User: A cysteine lies on a helix of cytidine deaminase from Neoptera, with aromatic side chains of a minibinder gathered around it. Here are the two chains.

Target: MDQATSTSLGKLIPFEQTSASVQNLLQLSCVARNHAYAPYSKFAVGAALLCRDGEIFQGCNVENSSYGLSVCAEQTAIVKAISSGNRNISAIAVVADSNSFVTTPCGKCRQFINEFGTQIDVYCAKTDLKEVLLSNISNLLPYSFHIMR

Starting binder: DELQELKDAAEEAKELLEELKEEVEETGLDDELVEEFRIVARMVKNYADGILEFMEYYPDRPNLYKPLDSSLAQMEEDMEKALKLFEEIMARQ

Predicted complex (target, then binder):
Amino acid sequence: MDQATSTSLGKLIPFEQTSASVQNLLQLSCVARNHAYAPYSKFAVGAALLCRDGEIFQGCNVENSSYGLSVCAEQTAIVKAISSGNRNISAIAVVADSNSFVTTPCGKCRQFINEFGTQIDVYCAKTDLKEVLLSNISNLLPYSFHIMR
Amino acid sequence: DELQELKDAAEEAKELLEELKEEVEETGLDDELVEEFRIVARMVKNYADGILEFMEYYPDRPNLYKPLDSSLAQMEEDMEKALKLFEEIMARQ
Repeated sequence: MDQATSTSLGKLIPFEQTSASVQNLLQLSCVARNHAYAPYSKFAVGAALLCRDGEIFQGCNVENSSYGLSVCAEQTAIVKAISSGNRNISAIAVVADSNSFVTTPCGKCRQFINEFGTQIDVYCAKTDLKEVLLSNISNLLPYSFHIMR
Repeated sequence: DELQELKDAAEEAKELLEELKEEVEETGLDDELVEEFRIVARMVKNYADGILEFMEYYPDRPNLYKPLDSSLAQMEEDMEKALKLFEEIMARQ
């Protein structure tokens, strides 16, 4: 396991060294990304979340020409879970081809995820599925960790 | 070929699982054992869907199919667990 790299956002490891559960969610996130509606940015994002009872909800970003009306892939997946009556989210995977080293949720999406649990695991990868950032919402949103004092 | 074997295994698991779920629902039981069966059944479906959907959307990415062996192995392990739970449920009716 000499390929792991620790970062401030989490642990970066090769995809093939992640668990079957992590791989499954990332692969389903790739599938979901194909449905993205992103004509303005051309930046497609897919997500898949796993609930504690085994349910999976996939989502993709849905853009709007009005800036504030766009919905990220993570929000789409979470809204589906909540509106289906499932609030027990254990993990969320996100896939996109950003210009940065690893794709991560934006600040707005991090706050949205955090509403439903401070220990939700977050898995991030690009579509080439070479490396995975293994993280959780408290690593991605450290100020929320201090709110509970 | 090897890809077809992966597909067939995932499809067969989903078909068997659907039959088991139908029989469990016919018992009318709804206790902790049945709930455990439902969760394990969802996990089998999750891995089968991952195999089938990923292969459908990414047919030109064969170097990414090797990790699907992990999904297949986990799917088969969870299917065995579902079958054991199924037998326990049927013994109670």

How do they meet?

Expert: All structures and binding effects here are calculated, and none is measured. The cysteine is the target's C30, covered by the binder's F54 and Y58. The binder's helix 2 runs along the target's N24 to H35 stretch and also reaches its D53 loop and adjoining strand, while helix 3 lies near the target's F15 and A20. Each variant is compared with the reference, the best design so far, which is initially the starting binder.

User: What does L68M do in the binder's helix 3?

Expert: Predicted binding is essentially unchanged, so the reference stays. Leucine only grazes the target's Q27, and the more flexible methionine does the same.

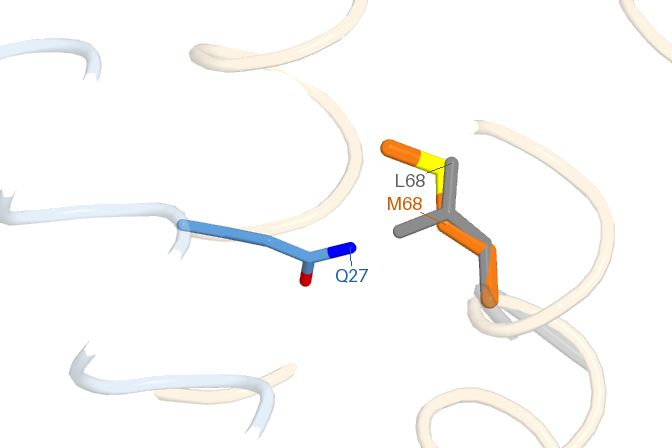
L68M near the target's Q27, with the old side chain gray, the new one orange and target residues blue. Throughout, dashed lines are the polar contacts of just the one model drawn; the text goes by what most predictions agree on, which may be fewer bonds.

User: And N46S, in helix 2?

Expert: That variant is predicted to bind more weakly. The binder's N46 hydrogen-bonds to the backbone of the target's G54, rests against I56, and uses its own backbone to bond to N24. Serine keeps the I56 and N24 contacts and adds another bond to N24, but loses G54. It is probably too short to reach that strand.

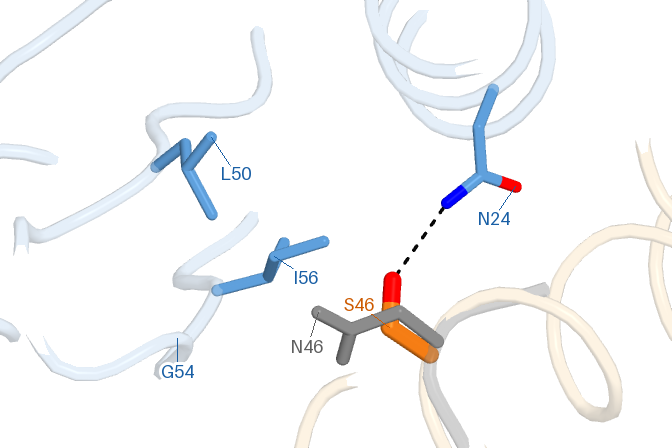
N46S with the target's N24, L50, G54 and I56.

User: How does F54L fare?

Expert: It is a poorer predicted binder. The binder's phenylalanine spans the target's Q27, C30 and L129, whereas leucine touches Q27 and V31. Elsewhere, the binder's L64 and S71 gain hydrogen bonds, while its Y47 and P67 lose packing against the target's S21 and F15. A broad ring seems to fill this spot better than a branched chain.

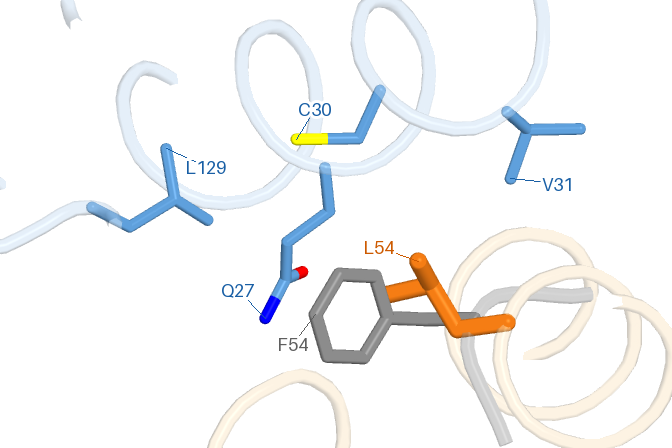
F54L with the target's Q27, C30, V31 and L129.

User: What about D49E?

Expert: The calculation sees little difference. This helix 2 position only brushes the target's L28, and lengthening the acidic side chain creates no firmer contact.

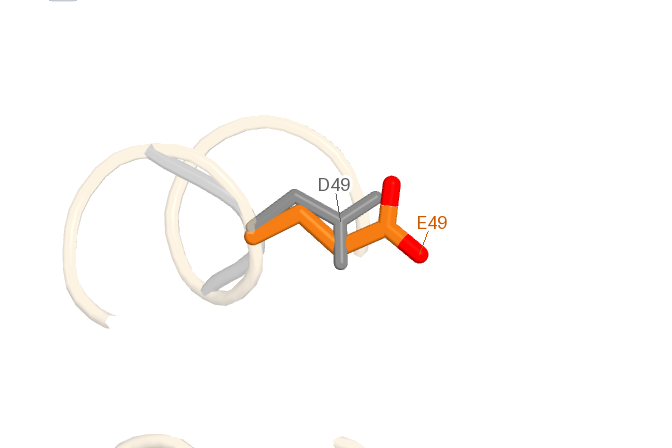
D49E, with no target residue close enough to be drawn.

User: What happens with Y57L?

Expert: It comes out about level in predicted binding, and tyrosine stays. The binder's Y57 lies against the target's V31 and N34 and hydrogen-bonds to H35. Leucine keeps that packing and adds C30, but the H35 bond goes, as does the bond from the binder's Y58 to N34. The extra nonpolar contact may offset those losses.

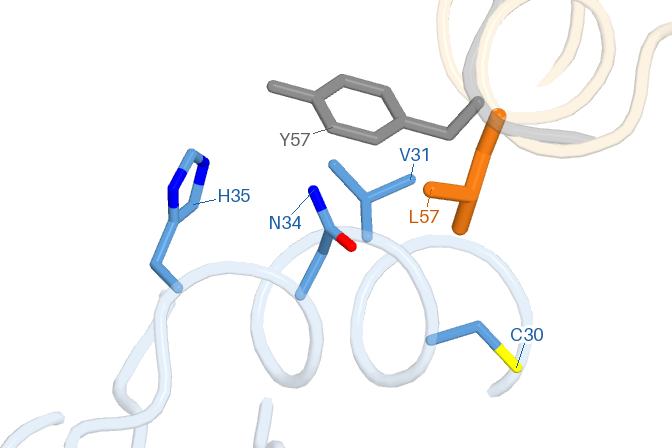
Y57L with the target's C30, V31, N34 and H35.

User: And Y58D, in the loop after helix 2?

Expert: The calculation strongly disfavors it. The binder's Y58 sits against the target's C30 and hydrogen-bonds to both the C30 backbone and N34. With aspartate, the complex cannot be modelled reliably, so no new contacts can be described. A short, charged side chain plausibly supplies neither the ring's cover nor the hydroxyl's reach.

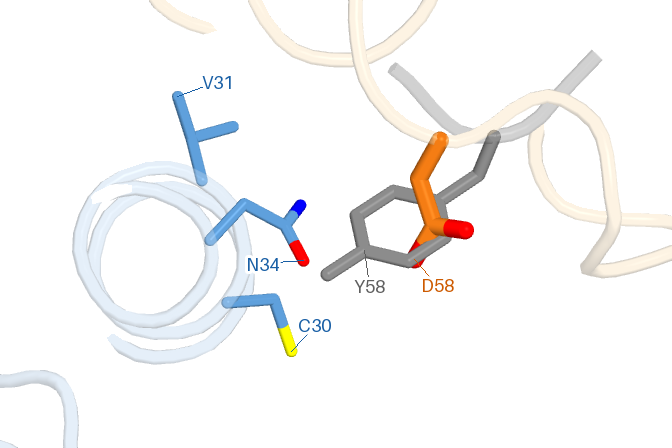
Y58D with the target's C30, V31 and N34.

User: What does R42G do in helix 2?

Expert: It is predicted to bind far more weakly. The binder's R42 forms a salt bridge with the target's D53, hydrogen-bonds to that residue's backbone, and lies along G54 and E55. The glycine variant has no dependable binding arrangement. Removing the positive charge from this acidic patch is a likely cause, though glycine may also loosen the helix.

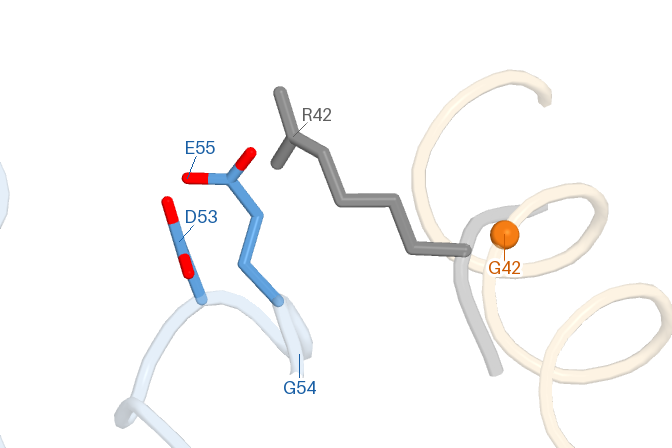
R42G with the target's D53, G54 and E55.

User: How about R61Q, in the loop before helix 3?

Expert: Predicted binding holds about steady, and the reference is kept. The binder's arginine hydrogen-bonds to the backbone of the target's T127, while glutamine makes no lasting contact. That bond appears to contribute little, perhaps because water can readily replace it.

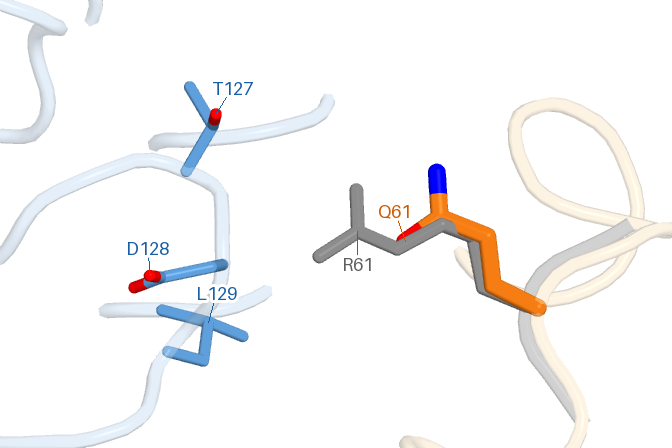
R61Q with the target's T127, D128 and L129.

User: What comes of F54H?

Expert: This variant is disfavored by the calculation. Histidine gives up phenylalanine's contacts with the target's Q27, C30 and L129 and only skims V31. Taken with the leucine result, this suggests that the position needs both size and nonpolar character, which a smaller, polar ring lacks.

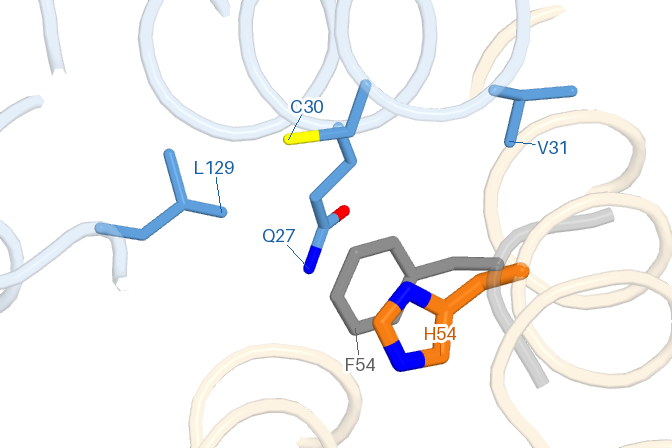
F54H with the target's Q27, C30, V31 and L129.

User: And R42K?

Expert: It is predicted to bind about as well as the reference, which keeps arginine. Lysine loses the bond to the target's D53 backbone but forms salt bridges with D53 and E55 and still touches G54. The binder's Y47 also gains a bond to the target's S21 backbone. Alongside glycine, this points to a long, positive side chain as the requirement.

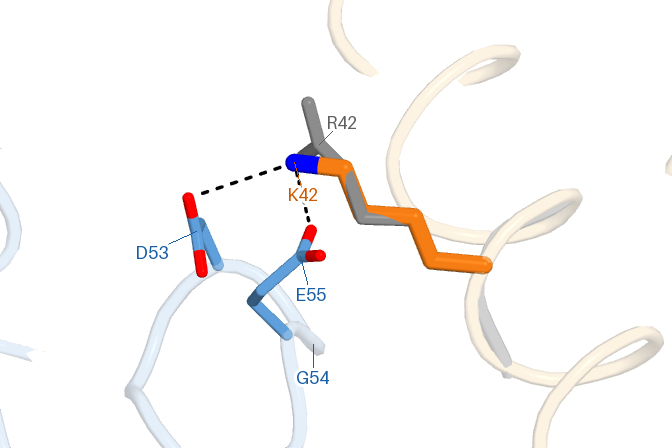
R42K with the target's D53, G54 and E55.

User: What does S70L do in helix 3?

Expert: There is no clear change in predicted binding. The binder's serine makes only glancing contact with the target's A20 and Q23. Leucine settles against A20, but that small nonpolar contact seems to add little.

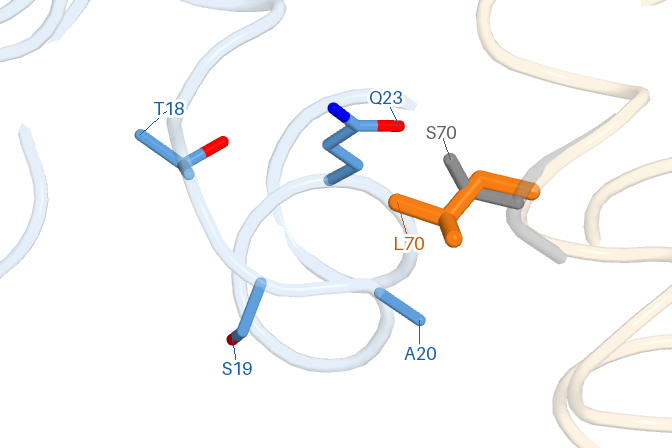
S70L with the target's T18, S19, A20 and Q23.

User: And S70N?

Expert: It is predicted to bind more tightly and becomes the reference. Asparagine hydrogen-bonds to the target's Q23, which serine scarcely reaches, and the binder's Y57 gains packing against the target's H35. Since leucine brings no benefit at a similar size, the amide's polar pairing is the likelier explanation.

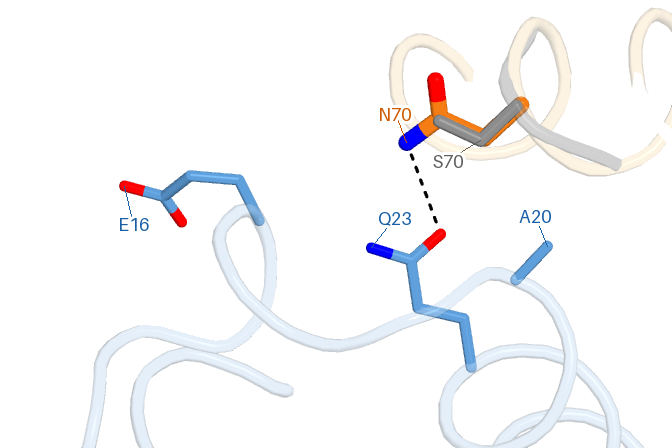
S70N with the target's E16, A20 and Q23.

User: With N70 in place, how does N46A fare?

Expert: It is a much poorer predicted binder. Alanine retains the backbone bond to the target's N24 and the contact with I56, and the binder's Y58 picks up the target's V31, but the bond to the G54 backbone disappears. Serine loses that same bond, so it probably matters. Alanine also lacks a hydroxyl with which to compensate at N24.

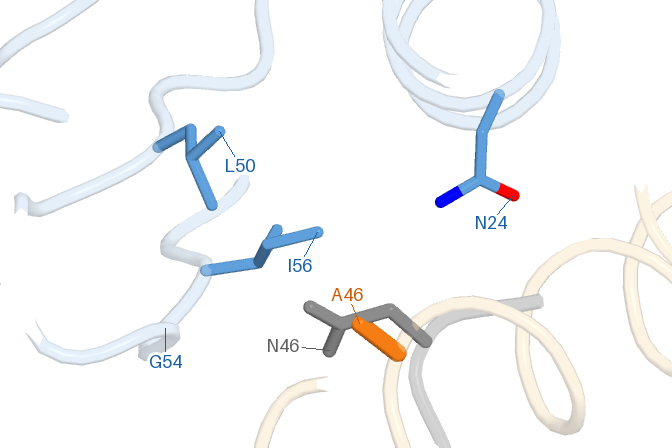
N46A with the target's N24, L50, G54 and I56.

User: What about L68T?

Expert: The variant is predicted to bind more weakly. Threonine touches the target's E16 instead of grazing Q27, and contacts shift widely. The binder's E53 moves from the target's V31 to L28, its Y47 and P67 lose packing against the target's S21 and F15, and its R61 and L64 gain hydrogen bonds. No single contact explains the result. Since methionine is tolerated, a large nonpolar residue may help hold helix 3 in position.

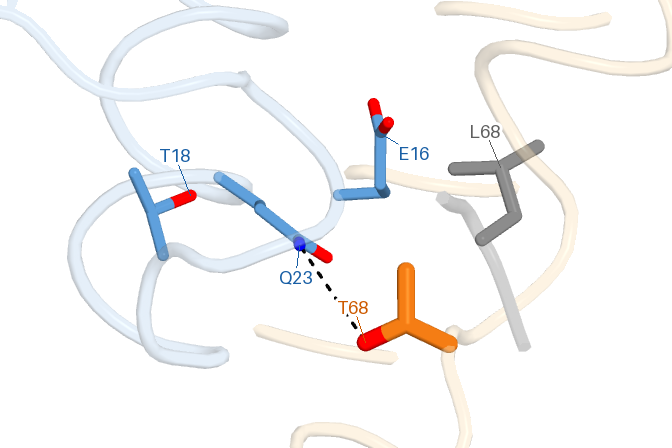
L68T, with the old binder laid onto the new pose and the target's E16, T18 and Q23 drawn.

User: What does P67Q do, also in helix 3?

Expert: The calculation favors it, so it joins N70 in the reference. Glutamine keeps proline's contact with the target's F15 and adds a hydrogen bond from its own backbone to Q27. The binder's Y47 and R61 also gain bonds to the backbones of the target's S21 and D128. Proline lacks a backbone NH and constrains a helix, so replacing it may let the binder seat better. The gain need not come from glutamine's side chain.

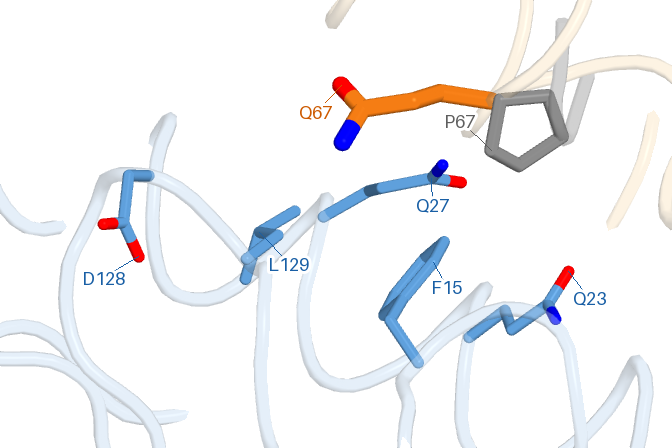
P67Q with the target's F15, Q23, Q27, D128 and L129.

User: And E2R, in helix 1?

Expert: Reversing that charge leaves predicted binding much the same, and it is not carried forward. Neither side chain makes a persistent contact with the target.

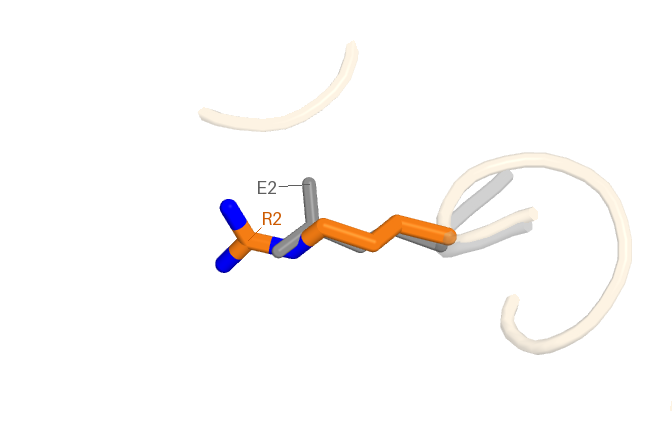
E2R, with no target residue near enough to be drawn.

User: Which design is best overall?

Expert: The one carrying P67Q/S70N. It is predicted to bind far more tightly than the starting binder, and its interface is modelled with confidence.

Final binder: DELQELKDAAEEAKELLEELKEEVEETGLDDELVEEFRIVARMVKNYADGILEFMEYYPDRPNLYKQLDNSLAQMEEDMEKALKLFEEIMARQ

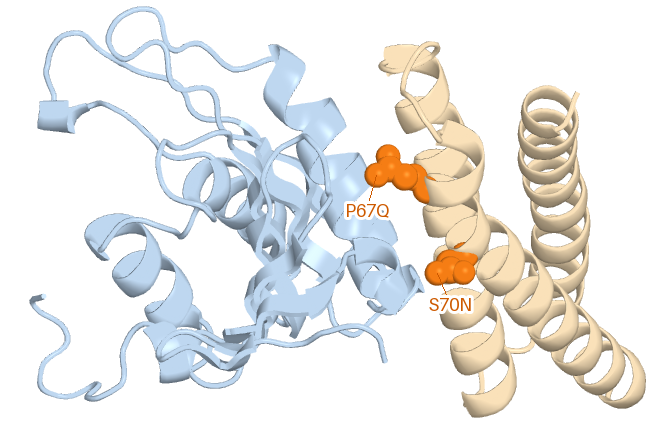
The whole final complex, with the target pale blue, the binder pale orange and the P67Q/S70N side chains as orange spheres.

User: So what does this target want from a binder?

Expert: The predictions favor an interface carried by binder positions 42, 46, 54 and 58. Position 42 suits arginine or lysine, facing the target's acidic D53 and E55. Position 46 suits asparagine, which reaches the target's G54 backbone. Phenylalanine at 54 and tyrosine at 58 cover the target's C30, with the tyrosine adding hydrogen bonds.

In helix 3, the calculation prefers asparagine at 70, paired with the target's Q23, glutamine over proline at 67, and leucine or methionine at 68. Binder positions 2, 49, 57 and 61 tolerate the substitutions tried.

The changes to avoid, by these predictions, are removing the positive side chain at 42, shortening 46, replacing the ring at 54 with something smaller or more polar, and placing aspartate at 58 or threonine at 68.